Redesigning a 64-residue minibinder against a Streptomyces acyl-CoA thioesterase, one round at a time

The target is an acyl-CoA thioesterase from Streptomyces sp. NBC_00322, possibly one domain of the full protein: MNHLPSTDVGVLVPVDVHFDDLDPMGMLHNSRYQVWVERAWVEFGRGQGLGGASGFEGDAFQVVKAFAITYDVPVMGLGQCAVHLWMERLGSASATAGYRVCSDEGRTTHAHGTRTVVRLDSTTLRPTPWSDRAREVSRTIERPKSSDQPQVGTGPAS
The starting minibinder, which is the first baseline: SISEEELIEIAKAFLRKLGAEEIDQKSSRRLVAEVILGDEDYRVTVYVEKSGDERFLIIIIQQL

Backbone model:
């Protein structure tokens, strides 16, 4: 809890809990948490004018290099939740985001973790730099670093 | 307006274009395949997801 930012950081993306998301006990299947996080990024990105609808284009064409999840309070029953998204770090072709699957107003944390992706060129299938627009959007959801040191060995900005 | 089945067929065509030789359909809404991209092995998982009345694909590409 103390390691997670408040809802003032990042964005909340709503998600409806549908019957087929739940297991026979009425709890969200563990496999659905990552899908909800991935869907939230797609929906947020489309709302910001990033990538096409298909996910095969531009900044949306990316590979998940790592996905870490801690299960907190189970999602139980139907209704609405949200995915809280923020950016931890944006590299040249990579990004590490933090997330929470949470109640619709962000009060209860159901799961949290990180997601690291690498953007690929859809033709060559090799890592390629994020667009300027993606960098602009990333800054709007970036976690404040007032207590952190700048990264050592930052790229050759010059 | 696009059906679940139409999206699955689009996803299969995409996976074949990436070089998938075997596509494992895990459910009516989930495909898994392994492909080689730039000499690296990847697992590609495709979900058909719904938000409101709209359906779309979520594509997760993970390096093995």
Everything below, structures and effects on binding alike, comes from computational prediction at the binding interface, and nothing here has been measured.

The first round makes three mutations on neighboring strands of the binder: tyrosine 42 to methionine, tyrosine 47 to phenylalanine and isoleucine 58 to asparagine. The model of the baseline doesn't place the binder reliably, so we can't say what the old residues touch. Our calculations indicated that this trio disfavored complex formation with the target. The new model is no easier to read. Asparagine is polar where isoleucine was greasy, which may hurt, but the three changes can't be separated. The baseline stays.

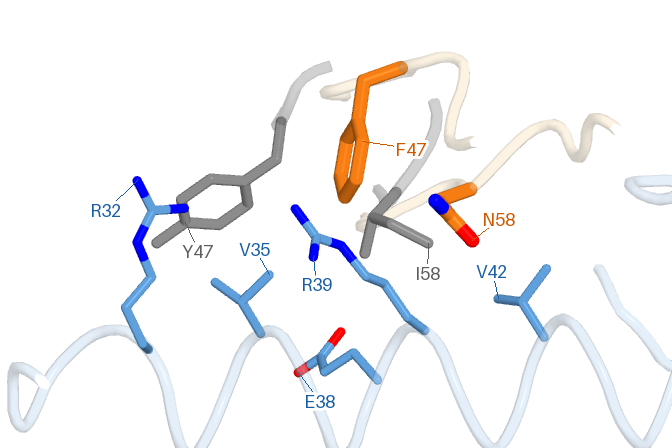
Close-up of isoleucine 58 to asparagine and tyrosine 47 to phenylalanine, with old side chains gray, new ones orange, and the target's Arg32, Val35, Glu38, Arg39 and Val42 blue. In every panel, a dashed line is a polar contact in that particular model; the text counts only contacts that most of the models share.

Next comes a single mutation in strand 3 of the binder, lysine 50 to arginine. The old lysine has no contact we can trust. Predicted binding after lysine 50 to arginine is about the same. The new arginine only grazes the target's Arg39. Both side chains are positively charged, so a small effect is plausible. The baseline doesn't change.

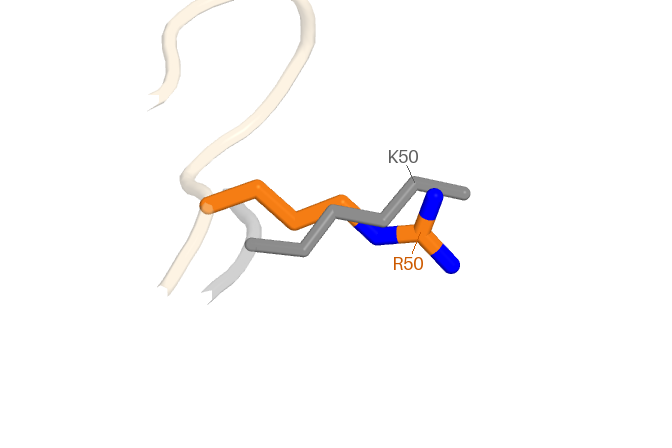
Close-up of lysine 50 to arginine; no target residue is close enough to be drawn.

This round combines glutamate 49 to leucine in strand 3 with phenylalanine 56 to tyrosine and isoleucine 59 to proline in strand 4. Again, the baseline offers no dependable contacts for any of them. If we introduce all three, what we will see, according to the model, is looser binding. The new side chains have no reliable placement either. Leucine does remove a negative charge, but the contacts don't tell us which change matters. We keep the baseline.

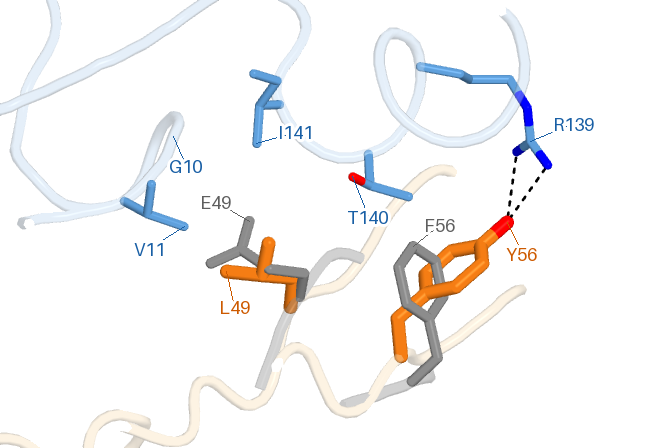
Close-up of glutamate 49 to leucine and phenylalanine 56 to tyrosine, the old binder laid onto the new pose, with the target's Gly10, Val11, Arg139, Thr140 and Ile141 drawn.

Back to position 50, this time lysine 50 to glutamate, on its own. The lysine's surroundings are still unresolved. After this mutation, the binder is predicted to hold on to the target more loosely than the baseline does. No trustworthy contact appears for the glutamate. The mutation reverses the charge that arginine kept, so a preference for positive charge here is a fair guess, though only a guess. The baseline stands.

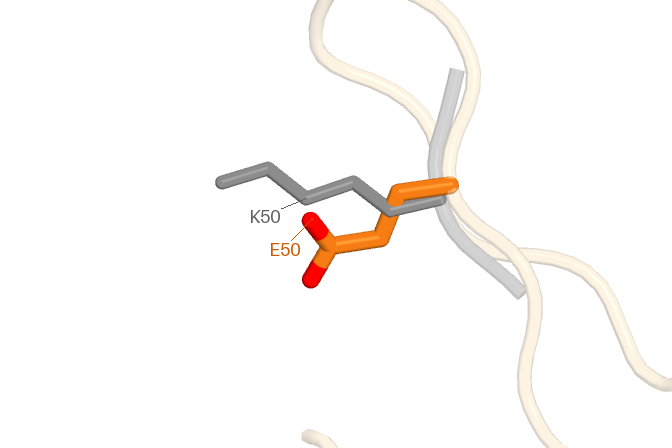
Close-up of lysine 50 to glutamate, the old binder laid onto the new pose; no target residue is close enough to be drawn.

Now a loop residue of the binder, arginine 29 to histidine. What the arginine touches in the baseline is unclear. Variant arginine 29 to histidine, scored against the target: essentially no predicted change in affinity. The histidine's contacts are just as uncertain, so the model gives no reason for the result. The mutation isn't carried forward.

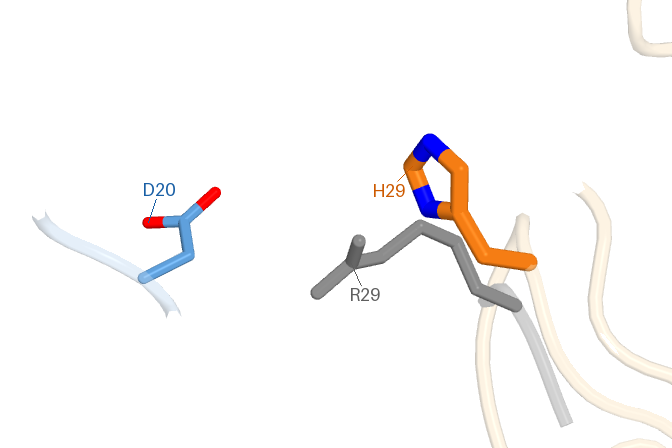
Close-up of arginine 29 to histidine, with the target's Asp20 drawn.

Near the end of strand 3, this round makes serine 51 to arginine alone. The small serine has no contact we can rely on. Our calculations indicated that serine 51 to arginine disfavored complex formation with the target. The arginine is a much longer, charged side chain, but the model doesn't settle on a position for it, so the cause stays open. Same baseline.

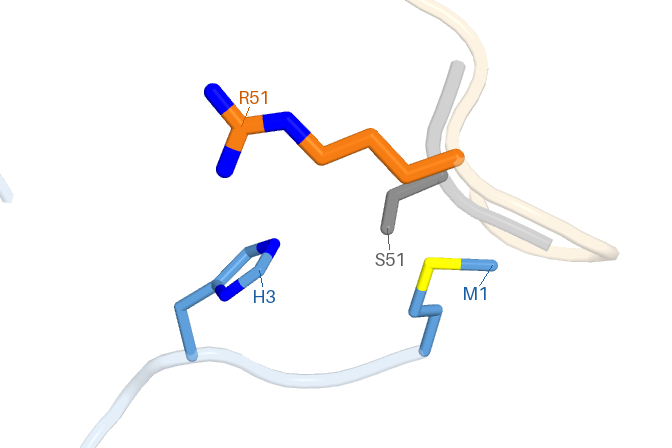
Close-up of serine 51 to arginine, the old binder laid onto the new pose, with the target's Met1 and His3 drawn.

Here isoleucine 58 to glutamate is tested by itself, in strand 4. The isoleucine's partners on the target can't be read yet. Binding after isoleucine 58 to glutamate is predicted to be weaker. The glutamate finds no dependable partner. The likely problem is a charged side chain where a greasy one was, which would also fit the asparagine trio in the first round. The baseline holds.

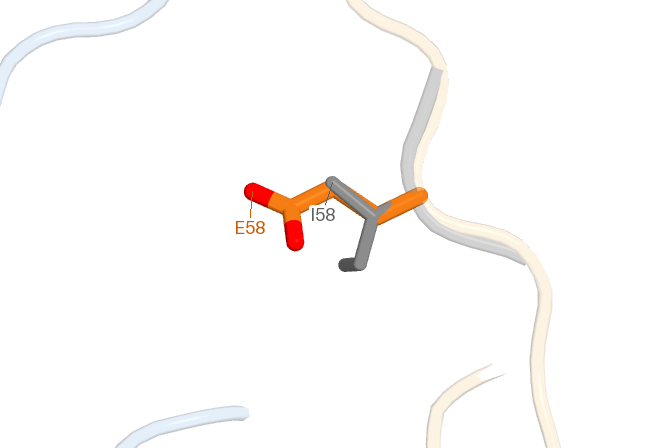
Close-up of isoleucine 58 to glutamate, the old binder laid onto the new pose; no target residue is close enough to be drawn.

This round has three mutations: arginine 29 to asparagine in the loop, tyrosine 47 to isoleucine in strand 3, and phenylalanine 56 to tyrosine in strand 4. None of the old residues has a contact we can trust. If we introduce them together, what we will see is looser binding, at least by prediction. The new contacts can't be read. The set loses a positive charge at 29 and an aromatic ring at 47, and nothing here tells us which loss counts. No change to the baseline.

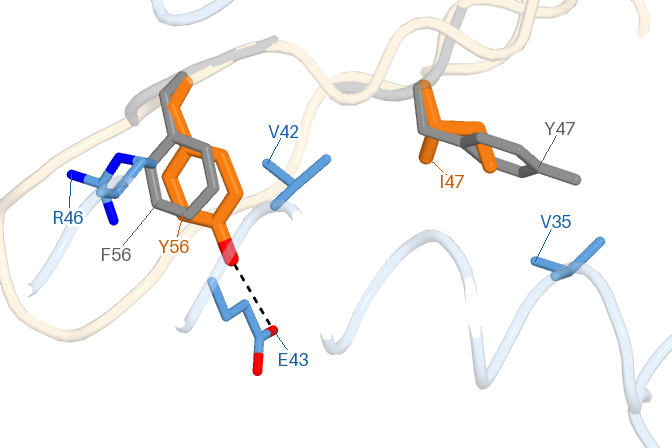
Close-up of phenylalanine 56 to tyrosine and tyrosine 47 to isoleucine, the old binder laid onto the new pose, with the target's Val35, Val42, Glu43 and Arg46 drawn.

Moving to helix 1 of the binder, the mutation is phenylalanine 14 to tryptophan. The phenylalanine's partners are unresolved in the baseline. After phenylalanine 14 to tryptophan, the binder is expected to hold on to the target about as tightly as the baseline does. This time contacts do show up: the tryptophan lies against the target's Phe56 and Phe61. One large aromatic replaces another, which probably explains the small effect. The phenylalanine stays in the baseline.

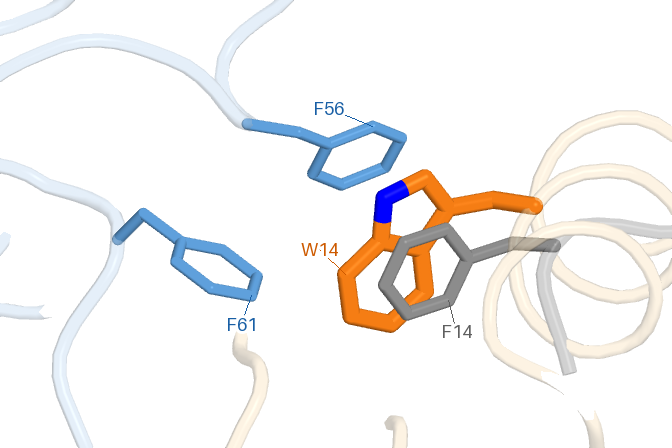
Close-up of phenylalanine 14 to tryptophan, with the target's Phe56 and Phe61 drawn.

Three polar or charged residues change next: glutamate 49 to glutamine and lysine 50 to valine in strand 3, and glutamine 62 to lysine in strand 4. Their baseline contacts are unknown. Variant with all three, scored against the target: a predicted loss in affinity. The model shows no firm contacts afterward. Charge is lost at both 49 and 50, and either loss could contribute, but the round can't separate them. We go on from the same baseline.

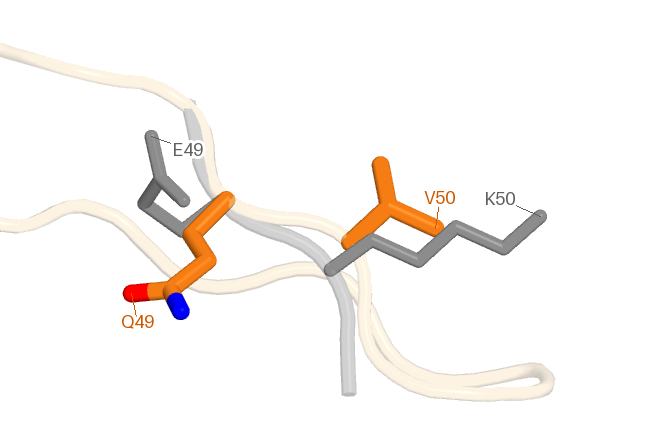
Close-up of glutamate 49 to glutamine and lysine 50 to valine, the old binder laid onto the new pose; no target residue is close enough to be drawn.

A single loop mutation now, glycine 38 to asparagine, just ahead of strand 3. Glycine has no side chain to offer, and its surroundings in the baseline are unresolved. Our calculations indicated that glycine 38 to asparagine strongly favored complex formation with the target. The asparagine side chain hydrogen-bonds to the backbone of the target's Leu125. That bond is something glycine can't make with a side chain, so it's a likely part of the large gain. This variant becomes the baseline, and from here its contacts can be read.

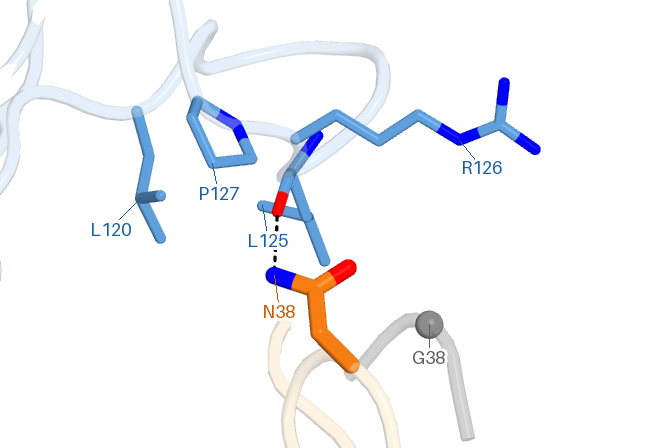
Close-up of glycine 38 to asparagine, with the target's Leu120, Leu125, Arg126 and Pro127 drawn.

At the far end of strand 4, the mutation is glutamine 63 to leucine. The glutamine pairs backbone to backbone with the target's Val64, and its side chain both rests against Lys65 and hydrogen-bonds to it. Binding after glutamine 63 to leucine is predicted to be stronger. The leucine keeps the backbone pairing and still lies along Lys65, but gives up the hydrogen bond. Presumably greasy contact with the carbon chain of that lysine is worth more here. Leucine 63 joins the baseline.

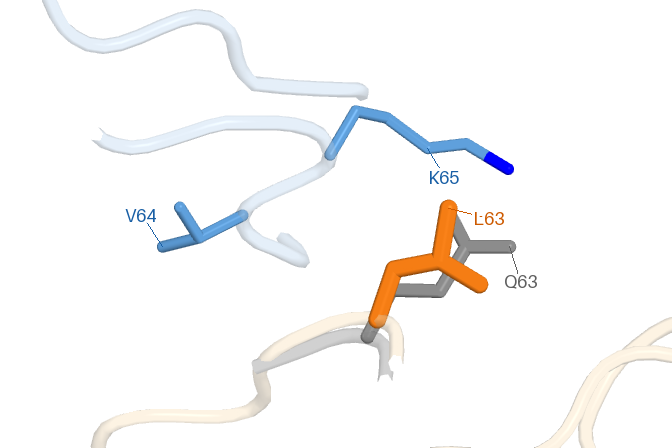
Close-up of glutamine 63 to leucine, with the target's Val64 and Lys65 drawn.

Serine 51 to arginine returns on this new baseline, again alone. The serine now sits at the edge of the target's Arg39, with very little contact. If we introduce the arginine, what we will see is much looser binding in the model. The binder no longer has a reliable placement. A second positive charge near Arg39 is a likely reason. The serine stays.

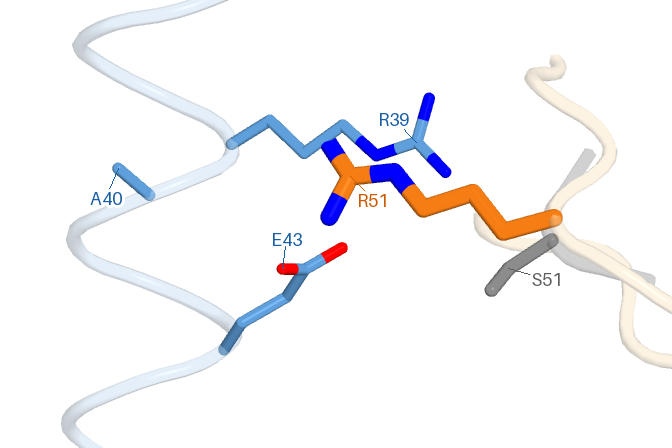
Close-up of serine 51 to arginine, the variant laid onto the earlier design's pose, with the target's Arg39, Ala40 and Glu43 drawn.

This round puts glutamate 49 to aspartate, serine 51 to arginine and phenylalanine 56 to tyrosine together. In the baseline, Glu49 forms salt bridges with the target's Arg32 and Arg39, Ser51 skims Arg39, and the binder's Phe56 leans on Arg39 too. After these mutations, the binder is predicted to hold on far more loosely than the baseline does. All the readable contacts are gone. Arginine 51 alone already did this much damage, so the round says little about the other two. The baseline is unchanged.

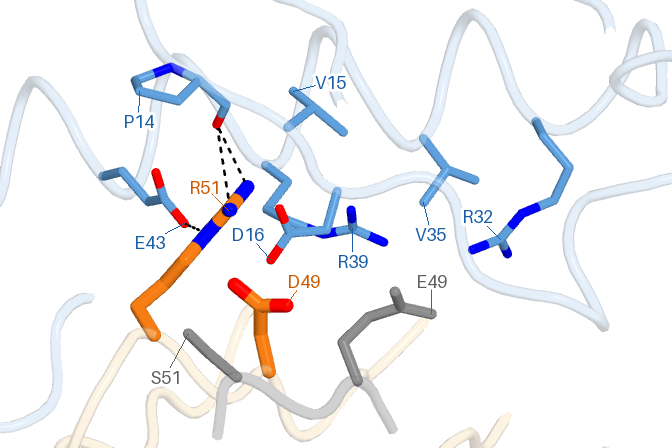
Close-up of glutamate 49 to aspartate and serine 51 to arginine, with the target's Pro14, Val15, Asp16, Arg32, Val35, Arg39 and Glu43 drawn.

Another trio: phenylalanine 14 to tyrosine in helix 1, tyrosine 47 to asparagine in strand 3 and glutamine 62 to threonine in strand 4. Phe14 rests on the target's Phe56 and Phe61, Tyr47 covers Val35, and Gln62 hydrogen-bonds to Gln34 while lying against Val64. Variant with all three, scored against the target: a large predicted loss in affinity. No dependable contacts remain. Asparagine is smaller and more polar than tyrosine, a poor match for Val35, but the blame can't be assigned to one change. We keep the baseline.

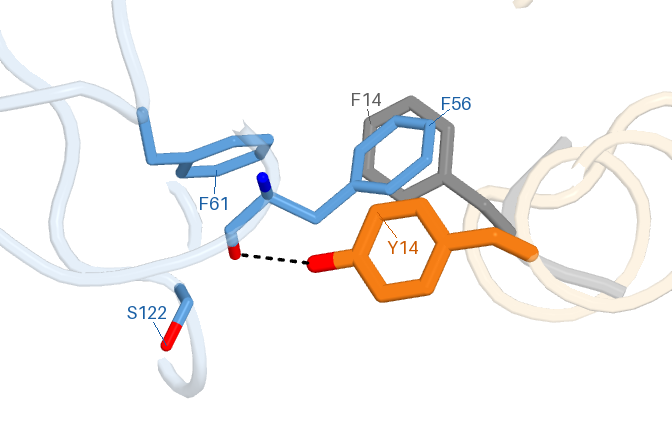
Close-up of phenylalanine 14 to tyrosine, with the target's Phe56, Phe61 and Ser122 drawn.

Next, aspartate 39 to glycine in the loop goes in with phenylalanine 56 to tyrosine and isoleucine 59 to proline in strand 4. Asp39 has no lasting contact with the target, the binder's Phe56 lies on Arg39, and Ile59 sits against the target's Phe56. Our calculations indicated that this trio favored complex formation with the target. Tyr56 now hydrogen-bonds to Arg39 and Glu43 and nestles against Val42, Arg46 and Ala53. Pro59 covers Gly55 and Phe56, Leu57 picks up Ser54, and Gly39 still touches nothing steadily. Tyrosine's added polar group probably helps among those charged residues, though the gain belongs to the trio. All three enter the baseline.

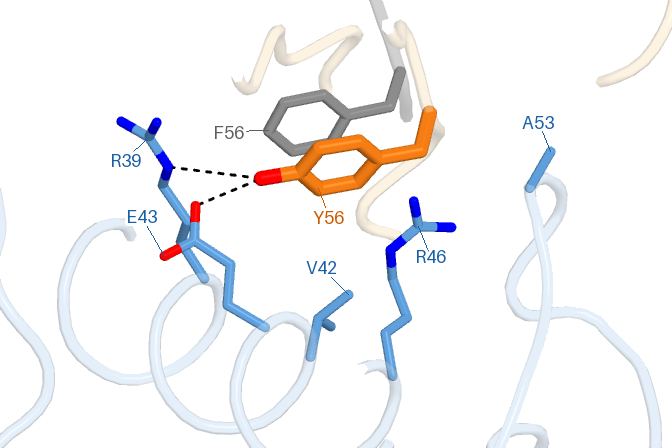
Close-up of phenylalanine 56 to tyrosine, with the target's Arg39, Val42, Glu43, Arg46 and Ala53 drawn.

The following round combines leucine 37 to threonine in strand 2 with tyrosine 47 to phenylalanine and glutamate 49 to arginine in strand 3. Leu37 makes slight contact with the target's Val63, Leu120 and Leu125, Tyr47 covers Val35, and Glu49 lies against Arg39 in a salt bridge. Binding after these three mutations is predicted to be much weaker. Phe47 still covers Val35, and Thr37 touches Leu125. Arg49 pairs with Glu43 but now crowds Arg39 with like charge, a probable cost. Elsewhere, Glu40 and Tyr42 lose their bonds to Lys65, and Asn38 switches from the backbone of Leu125 to that of Thr124. The trio is dropped.

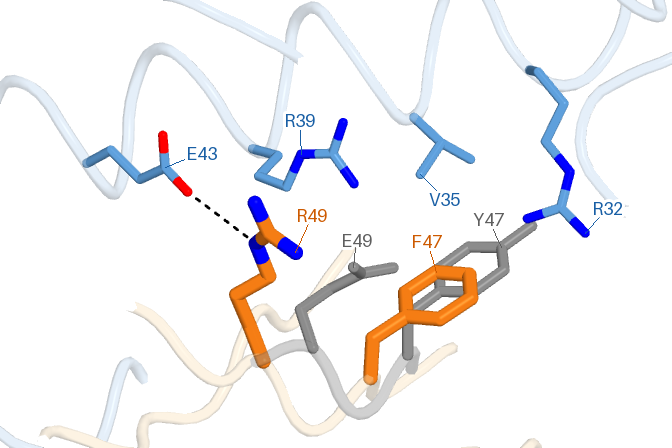
Close-up of glutamate 49 to arginine and tyrosine 47 to phenylalanine, with the target's Arg32, Val35, Arg39 and Glu43 drawn.

Now arginine 29 to threonine, glutamate 49 to aspartate and proline 59 to valine go in together. Arg29 has a salt bridge with the target's Asp20, Glu49 has its salt bridge and close contact with Arg39, and Pro59 covers Gly55 and Phe56. If we introduce these three, what we will see is much looser predicted binding. Thr29 has no steady partner. Asp49 keeps the salt bridge but not the close contact, and it sits near the like-charged Glu43. Val59 touches the same residues proline did. The lost charge pair at 29 is one plausible cost, but the shares can't be divided. The baseline survives.

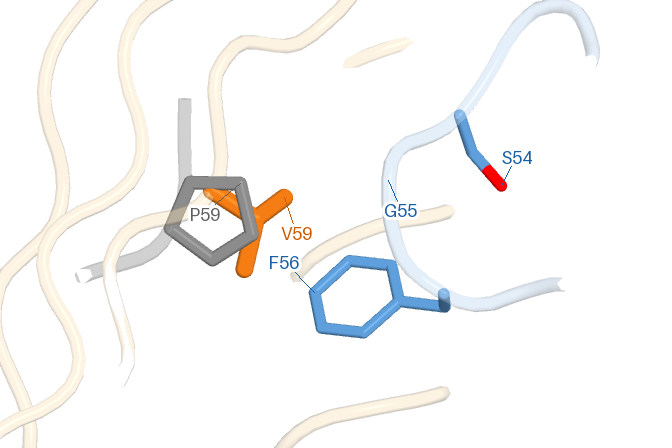
Close-up of proline 59 to valine, with the target's Ser54, Gly55 and Phe56 drawn.

This round takes phenylalanine 14 to tyrosine, serine 51 to arginine and leucine 57 to serine. Phe14 lies against the target's Phe56, Ser51 has no steady contact, and Leu57 pairs backbone to backbone with Ala53 and touches Ser54. After the three mutations, the binder is predicted to hold on to the target more tightly than the baseline does. Tyr14 keeps Phe56 and adds a hydrogen bond to Glu57. Arg51 is still near Arg39 but forms a salt bridge with Glu43. Ser57 keeps the backbone pairing, and its side chain bonds to the backbone of Ala53 and Ser54. Leu7 also reaches Ala53, and Val46 reaches Phe56. New polar partners probably help, but the credit is shared. The trio is carried forward.

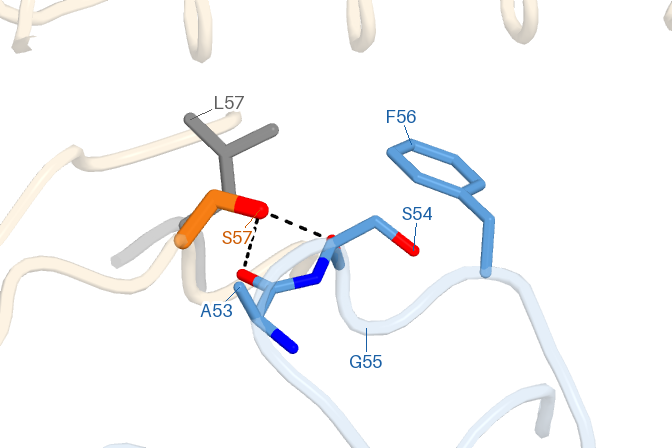
Close-up of leucine 57 to serine, with the target's Ala53, Ser54, Gly55 and Phe56 drawn.

That last variant is the overall best, predicted to bind far better than the starting design, and its modelled interface is a confident one: SISEEELIEIAKAYLRKLGAEEIDQKSSRRLVAEVILNGEDYRVTVYVEKRGDERYSIPIIQLL

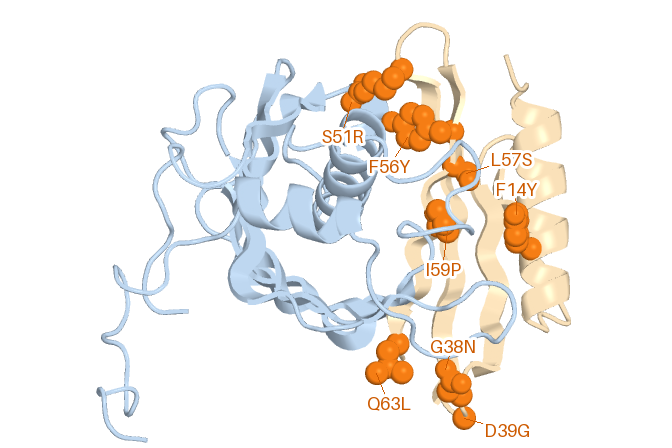
The whole final complex, target pale blue and binder pale orange, with the side chains that differ from the start shown as orange spheres.

So what does this target want from a binder? The predictions favor asparagine at 38, where the side chain reaches the backbone of Leu125, and leucine at 63, lying along Lys65. Those are the only two gains traced to single mutations. Around the target's Arg39, they favor keeping glutamate at 49: leucine, glutamine, aspartate and arginine all sat in losing groups, though never alone. Position 58 looks best greasy, against Arg39 and Val42. Glutamate alone weakened predicted binding there.

The target's Phe56 and Phe61 call for greasy or aromatic partners, supplied by Leu15, Leu18 and an aromatic at 14. Tyrosine at 56 and proline at 59 appear in both losing and winning groups, so treat them as dependent on the rest of the design. The same goes for arginine at 51, which lost twice alone before it appeared in a winning trio with a Glu43 salt bridge. Serine at 57 has been seen only in that trio. Glu40 and Tyr42 bond to Lys65 in the final model, and Glu54 pairs with Arg46, so they're worth keeping.

What to avoid, as far as the predictions go, is negative charge at 50, a charged side chain at 58, and extra positive charge near Arg39 without an acidic partner to balance it. Be cautious about replacing Tyr47 or Gln62 as well. Every group that did so lost, although no round tested either position alone.